# A nanobody against ribonuclease P protein component 1

The binder covers a surface of ribonuclease P protein component 1 made up of several strands, a short helical stretch and loops near both ends of the chain. Here nonpolar side chains lie among polar and positively charged ones. Every structure described is a computed model, and every gain or loss in binding is a prediction, not a measurement.

Target sequence: MITPQNILRHELTGLDVRVEQAQNQYLNGISGLVVRETRHMVFVKTGTGVKKVAKKGVIFRFTLPSGKRVDVTGAVLDMAPEKRINMRIKR

Starting nanobody (VHH): QVQLVESGGGLVQAGGSLRLSCAASGATVSDLSMTWFRQAPGKEREFVAAVGWGVDLTTYLPSVKGRFTISRDNAKNTVYLQMSSLKPEDTAVYYCGGNRYPGVITVDVYDYWGQGTQVTVSS

Modelled complex:
Amino acid sequence: MITPQNILRHELTGLDVRVEQAQNQYLNGISGLVVRETRHMVFVKTGTGVKKVAKKGVIFRFTLPSGKRVDVTGAVLDMAPEKRINMRIKR
Amino acid sequence: QVQLVESGGGLVQAGGSLRLSCAASGATVSDLSMTWFRQAPGKEREFVAAVGWGVDLTTYLPSVKGRFTISRDNAKNTVYLQMSSLKPEDTAVYYCGGNRYPGVITVDVYDYWGQGTQVTVSS
């Protein structure tokens, strides 16, 4: 079960997401379902189509199955998904 | 009981510098992800900078990158925001916050929060 504690080490595909803050103002407010993740990008299925959102320079709000909302800096997600999921957290 | 206390705000001329401090008690700052937010009147709270625990990463709001630096002093249990090249648009109440989730800055899951310090940049 995905939680705020494990979201960095969880695949993002299938989560509801909203772009809360982005350097590129045209990305602000993009929301929908994460359908794909690459090293540098998150692909979000919106009501008007799939949007490609760079991880860097963005703060994402994920809504977890529990209903909790978690804001995550895109910079910490900016790596290959398989590497991030296996990342060792110090301490 | 964890408390965060911000200080170092004030009135400064455009182009000037300030260093904000966030002193923690009841918890060790090296065990927390520490974040600075700011809120100007009539605007939503805006992320400014963060330093994570467990992951050696700092991140910045793009409009302040290169001008602001977040740092952590574990010996003093304090996080700083060094602000330089200040602009009138940086005027806001600055808040520091903390949580135990690496790289996470949360709205609904926010463990600790300061009362804020006012920064006013005059032209």
């Amino acid at each position: 079960m995905i939680t705020p504690q494990n979201i960095l080490r969880h695949e993002l595909t299938g989560l509801d997401v909203r772009v809360e803050q982005a350097q590129n103002q045209y990305l602000n407010g993009i929301s929908g379902l994460v359908v794909r993740e690459t090293r540098h990008m998150v692909f979000v299925k919106t009501g008007t189509g799939v949007k490609k959102v760079a991880k860097k320079g963005v703060i994402f709000r994920f809504t977890l199955p529990s209903g909790k909302r978690v804001d995550v800096t895109g910079a910490v997600l900016d790596m290959a998904p398989e590497k991030r999921i296996n990342m060792r957290i110090k301490r | 009981q964890v408390q965060l206390v911000e200080s170092g705000g004030g009135l400064v001329q455009a182009g000037g510098s300030l260093r904000l401090s966030c002193a923690a008690s009841g918890a060790t700052v090296s065990d927390l992800s520490m974040t600075w937010f700011r809120q100007a009147p009539g605007k939503e709270r805006e992320f400014v900078a963060a330093v994570g625990w467990g992951v050696d990463l700092t991140t910045y709001l793009p409009s302040v990158k290169g001008r602001f630096t977040i740092s952590r002093d574990n010996a003093k249990n304090t996080v700083y925001l060094q602000m330089s090249s200040l602009k009138p648009e940086d005027t806001a109440v600055y808040y520091c916050g903390g949580n135990r989730y690496p790289g996470v800055i949360t709205v609904d899951v926010y463990d600790y929060w300061g009362q804020g310090t006012q920064v006013t940049v005059s032209s």

Residues are numbered sequentially along each chain, not by an antibody scheme. Edits are always in the binder, and each variant is made from and compared with the template, the best design so far.

## Where CDR2 and CDR3 meet the target

The first variant combines Leu57→Trp in CDR2 with Tyr101→Phe and Val104→Ile in CDR3, and scores far above the starting design. Trp57 keeps the contact with the target's Val76 and trades Ala75 for Thr73, while Phe101 lies against the target's Pro4 and Gln5 as tyrosine did. Where Val104 only grazed the surface, Ile104 settles against the target's Leu8 and Val70. The binder's Thr59 and Thr106 also gain hydrogen bonds to the target's Thr73 and Asp71, respectively. Better nonpolar filling may help, though no edit is isolated. All three enter the template.

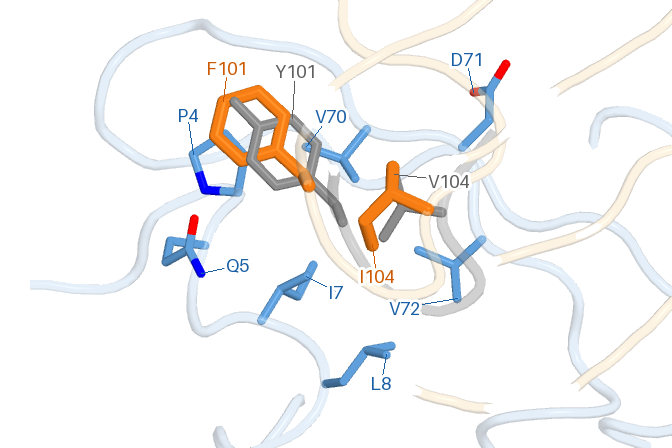
Val104→Ile and Tyr101→Phe near the target's Pro4, Gln5, Leu8 and Val70, with old side chains gray, new ones orange and target residues blue. The close-ups each come from a single predicted structure, whose polar contacts are dashed; the text follows the consensus of the predictions, so the two can differ.

## CDR2 and nearby CDR3 positions

With Trp53→Arg, Trp57→Ile and Ile105→Val, the variant scores far below the template. No reliable pose emerges, so only the old contacts offer clues. Trp53 brushes the target's Lys90 and Arg91, which could repel an arginine. The other edits shrink side chains that rest on the target, Trp57 on Thr73 and Val76, and Ile105 on Ile59, Asp71 and Thr73.

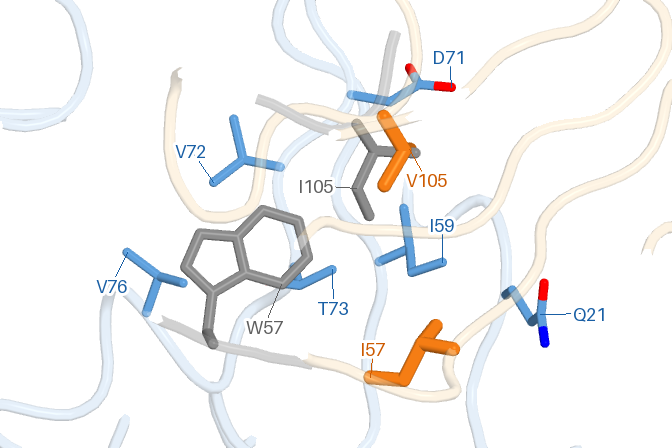
Ile105→Val and Trp57→Ile beside the target's Ile59, Asp71, Thr73 and Val76.

Pairing Trp57→Ile and Ile105→Val with Gly52→Tyr also scores far below the template, again without a dependable pose. Gly52 has no lasting target contact, but a ring in place of its hydrogen could crowd or reshape CDR2.

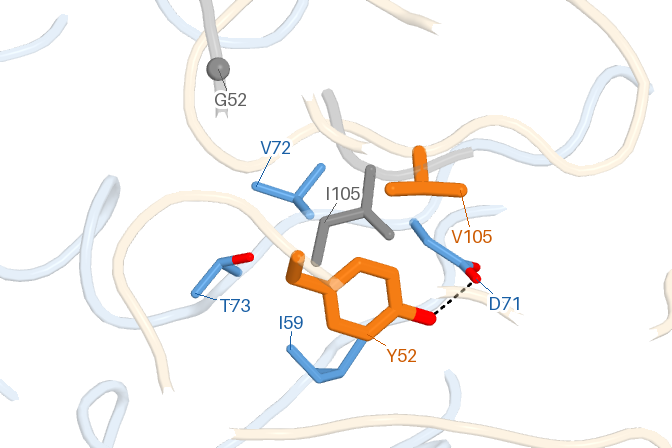
Ile105→Val and Gly52→Tyr with the target's Ile59, Asp71, Val72 and Thr73.

Gly52→Tyr and Trp53→Arg together score far below the template. The binder cannot be placed with confidence even though positions 57 and 105 are intact, so at least one of these two edits appears harmful.

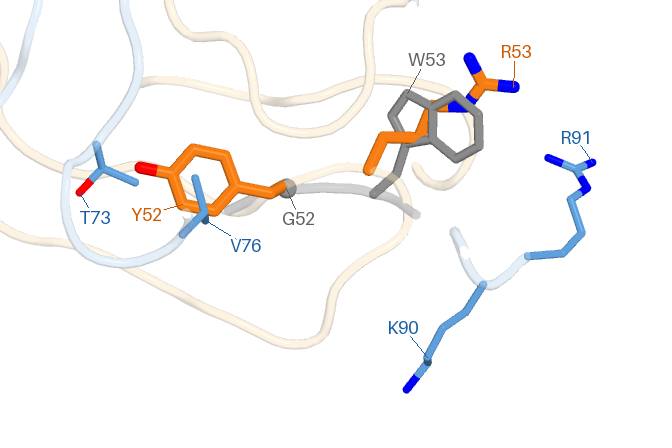
Gly52→Tyr and Trp53→Arg, laid onto the template's pose, near the target's Thr73, Val76, Lys90 and Arg91.

A variant with Gly52→Tyr, Trp53→Arg and Arg100→His likewise scores far below the template. The binder's Arg100 has no steady target contact, and replacing it does not restore a credible pose. The template is unchanged.

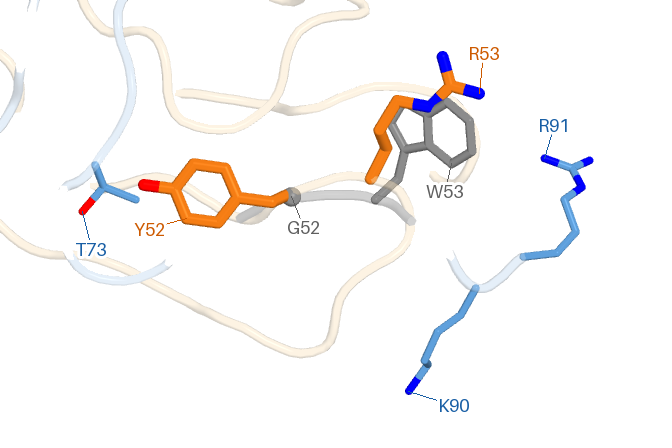
Trp53→Arg and Gly52→Tyr, laid onto the template's pose, beside the target's Thr73, Lys90 and Arg91.

## CDR3 along the target's strand

Arg100→Leu, Val107→Ile and Asp108→Asn give a variant that scores far below the template. Its pose is unresolved. In the template, Val107 rests on the target's Pro4, and Asp108 holds the target's Arg69 through backbone hydrogen bonding and a salt bridge. Neutral asparagine cannot form that bridge, a plausible cost, though the other edits may contribute.

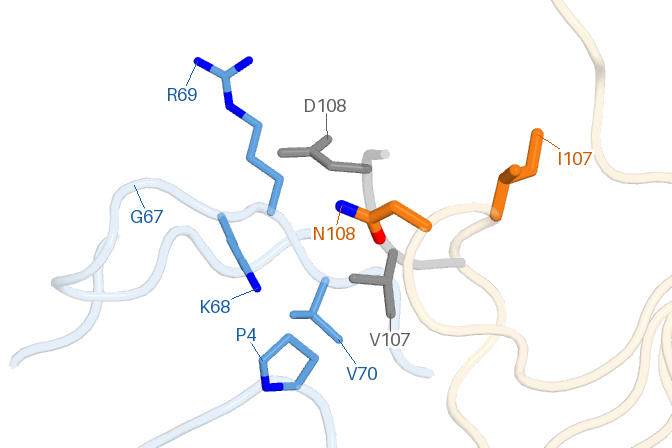
Asp108→Asn and Val107→Ile near the target's Pro4, Lys68, Arg69 and Val70.

The variant carrying Ile105→Val and Val109→Gly scores above the template. Val105 keeps the backbone hydrogen bond to the target's Asp71 and touches Val72 instead of Ile59 and Thr73, while Gly109 gives up only a faint contact with the target's Lys68. The binder's Val107 now reaches the target's Val70, and its Pro102 reaches Gln5, although Thr59 loses its hydrogen bond. Smaller side chains may let CDR3 seat better. Both edits are carried forward.

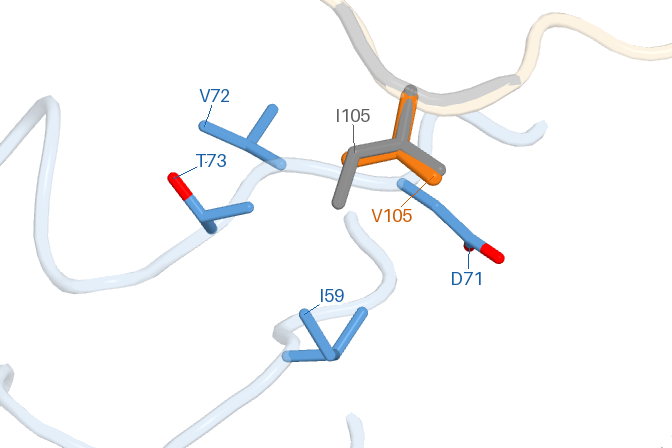
Ile105→Val beside the target's Ile59, Asp71, Val72 and Thr73.

Combining Phe101→Ala, Ile104→His and Thr106→Tyr scores far below the new template. No convincing complex is predicted, and each edit disturbs a contact. Alanine removes the ring lying on the target's Pro4 and Gln5, histidine brings polarity to Leu8 and Val70, and tyrosine replaces the threonine whose side chain hydrogen-bonds to Asp71.

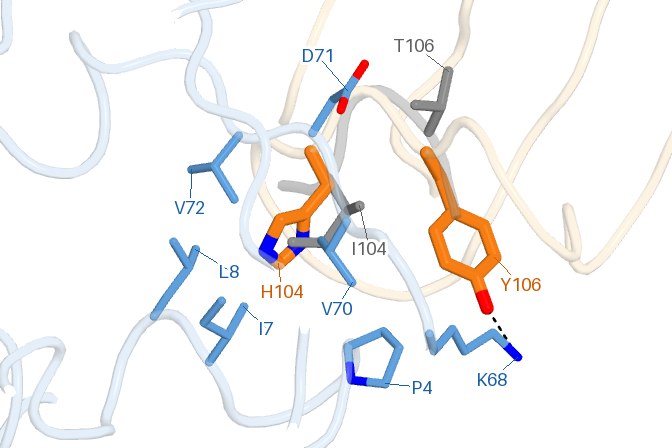
Ile104→His and Thr106→Tyr near the target's Leu8, Val70 and Asp71.

Asp31→Glu in CDR1, with Ile104→Val and Val107→Pro, also scores far below the template. The pose is uncertain. Glutamate lengthens the acid that pairs with the target's Arg91, and valine shortens the side chain on Leu8 and Val70. Proline replaces a residue touching the target's Pro4, Lys68 and Val70, and might distort the backbone where CDR3 pairs with the strand.

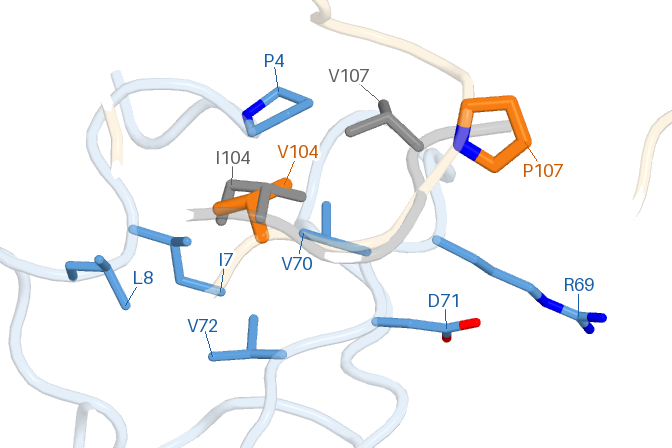
Ile104→Val and Val107→Pro near the target's Pro4, Leu8, Arg69 and Val70.

## CDR1 and CDR2 at the target's tail and helix

With Asp31→Pro and Trp53→Glu, the variant scores below the template. Both old residues engage the target's Arg91, Asp31 by a salt bridge and Trp53 by packing, and neither replacement keeps a steady contact. The backbone hydrogen bond from the binder's Gly54 to the target's Lys90 disappears too. Offering an acid at position 53 does not appear to compensate.

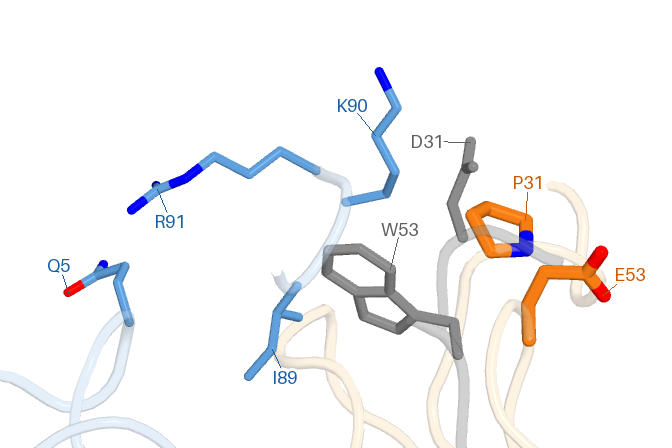
Trp53→Glu and Asp31→Pro beside the target's Ile89, Lys90 and Arg91.

Val55→Ile, Thr59→Trp and Phe101→Thr together score far below the template. Ile55 moves from the target's Met87 to Val76 and Ile89, Trp59 leaves Thr73 to spread over Gln21 to Gln23 and Gly57 to Ile59, and Thr101 only skims Pro4 and Gln5. The binder's Arg45 gains a salt bridge to the target's Asp71 but sits near the like-charged Arg61, and the bonds to Lys90 and Arg91 are lost. The binder seems to shift, giving up its hold on the tail.

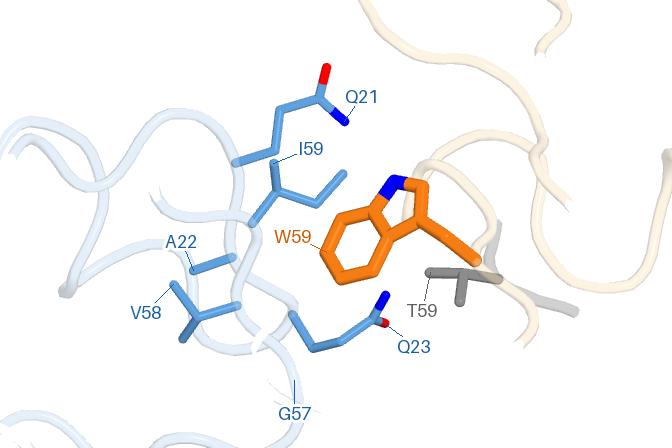
Thr59→Trp, with the old binder laid onto the new pose, near the target's Gln21, Gln23, Val58 and Ile59.

Trp57→Ile on its own scores above the template and is carried forward. Both side chains rest on the target's Val76, so the contacts do not explain the gain. Since this edit and Ile105→Val have now each appeared in an improved design, Trp53→Arg and Gly52→Tyr are the likelier causes of the earlier losses that included them.

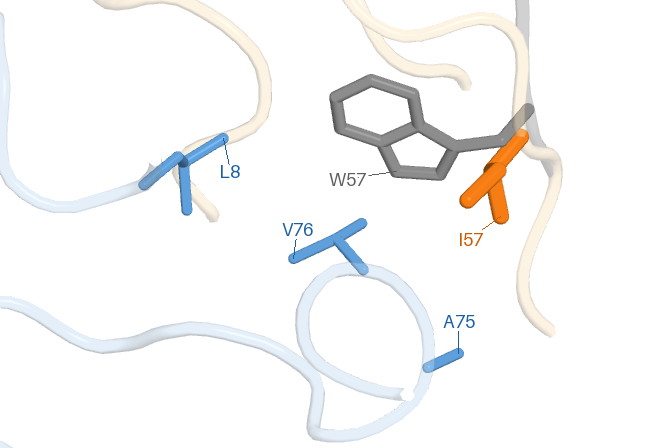
Trp57→Ile beside the target's Leu8, Ala75 and Val76.

## CDR3 at the Pro4, Leu8 and Val70 patch

The variant with Ile104→Arg and Val107→Gln scores far below the template. It yields no trustworthy pose. Ile104 covers the target's Leu8 and Val70, and Val107 covers Pro4 and Val70, so charged or polar replacements would probably lose contact with water and gain no partner.

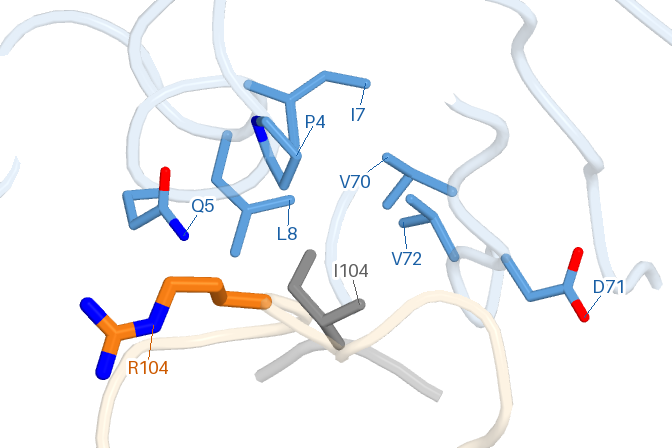
Ile104→Arg near the target's Pro4, Ile7, Leu8 and Val70.

Ile104→Ser alone scores far below the template, with no reliable placement of the binder. This isolates position 104. Small, polar serine presumably cannot cover the target's Leu8 and Val70, in keeping with the results for variants bearing valine, histidine or arginine here.

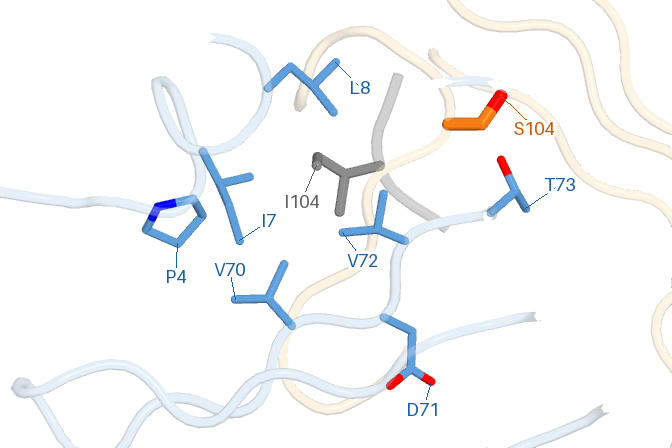
Ile104→Ser beside the target's Ile7, Leu8, Val70 and Val72.

Val55→Gly with Val107→Asp scores far below the template. Again the pose is undetermined. Glycine removes light contacts with the target's Leu8, Val76, Met87 and Ile89. Aspartate would set a charge against nonpolar Pro4 and Val70, which the neighbouring Lys68 and Arg69 may not offset.

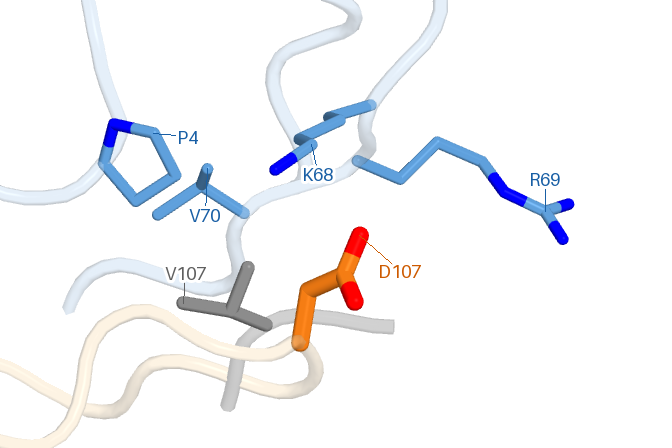
Val107→Asp near the target's Pro4, Lys68, Arg69 and Val70.

Thr106→Ser and Val107→Leu produce a variant that scores far below the template. Ser106 keeps the backbone hydrogen bond to the target's Asp71 but loses the side-chain one. Leu107 retains the target's Pro4 and Val70 and adds Lys68, while the binder's Ile104 comes off Leu8. Even conservative edits seem able to unseat this loop.

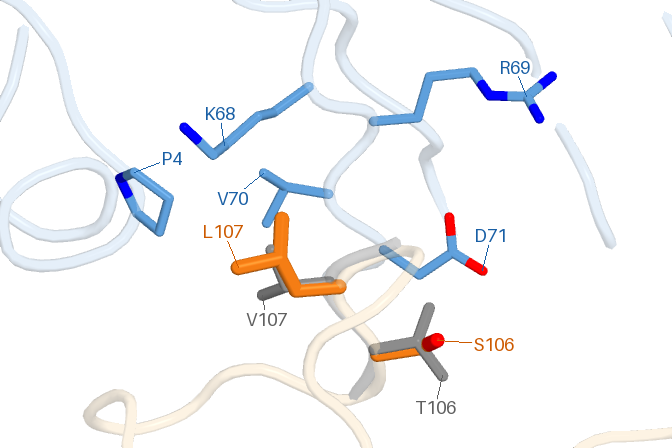
Val107→Leu and Thr106→Ser beside the target's Pro4, Lys68, Val70 and Asp71.

With Gly103→Val, Val105→Ala and Val107→Asp, the variant scores far below the template. No clear pose is found. Valine adds bulk where Gly103 just meets the target's Leu8 and Val76, alanine trims the side chain on Asp71 and Val72, and aspartate again faces Pro4 and Val70.

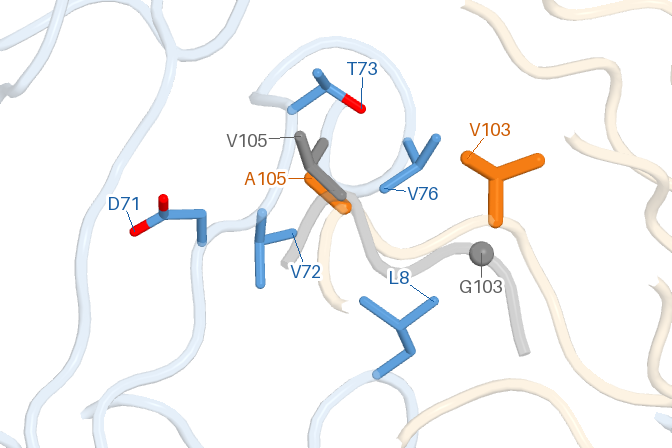
Val105→Ala and Gly103→Val near the target's Leu8, Asp71, Val72 and Val76.

Gly103→Ile by itself scores far below the template and leaves no dependable pose. Although the target's nearby Leu8 and Val76 are nonpolar, there may be no room for a branched side chain, or the loop may need glycine's backbone freedom.

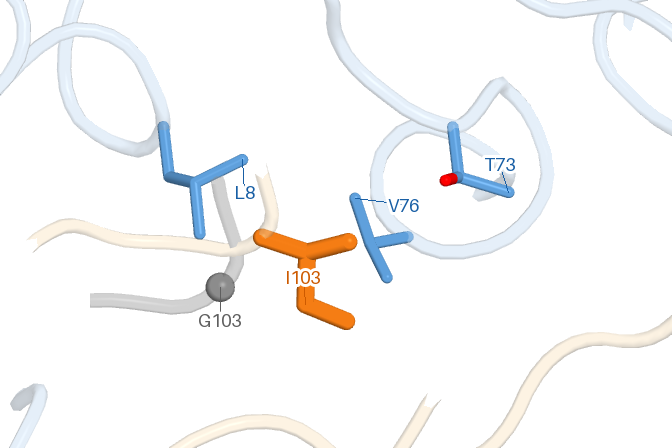
Gly103→Ile beside the target's Leu8, Thr73 and Val76.

## The resulting design

The best design carries Leu57→Ile, Tyr101→Phe, Val104→Ile, Ile105→Val and Val109→Gly. It scores far above the starting nanobody, and its interface is predicted with confidence.

Final sequence: QVQLVESGGGLVQAGGSLRLSCAASGATVSDLSMTWFRQAPGKEREFVAAVGWGVDITTYLPSVKGRFTISRDNAKNTVYLQMSSLKPEDTAVYYCGGNRFPGIVTVDGYDYWGQGTQVTVSS

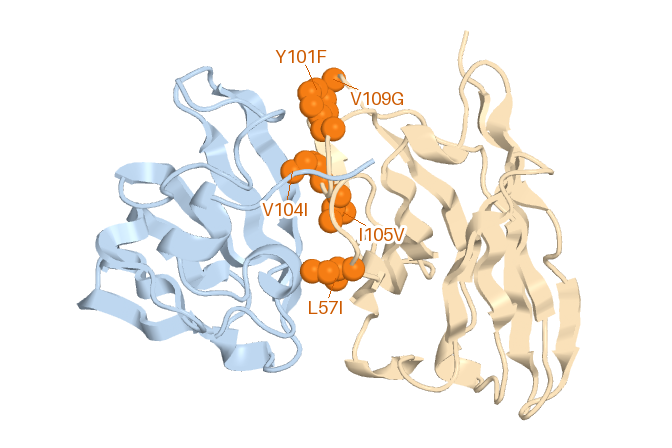
The whole complex, with the target pale blue, the binder pale orange and side chains that differ from the start as orange spheres.

## What this target wants

The predictions favor a CDR3 that pairs with the target's strand, with the backbones of Val105 and Thr106 bonding to Asp71 and that of Asp108 to Arg69. Threonine at 106 adds a hydrogen bond, and the acid at 108 a salt bridge. The target's Pro4, Leu8 and Val70 suit closely fitted nonpolar side chains: Ile104, Val107 and an aromatic ring at 101. Single edits support Ile104 and Gly103 most directly.

Outside CDR3, the models favor isoleucine over tryptophan at 57, against the target's Val76. They retain Asp31 and Trp53 on the target's Arg91, Gly54 bonded to Lys90, and Phe47 and Thr59 on Thr73.

The predictions argue against polar residues at 104 and branched bulk at 103. On evidence from combined edits only, they also disfavor replacing Val107, shortening Thr106, neutralizing Asp108, placing large rings at 52 or 59, and putting either charge at 53.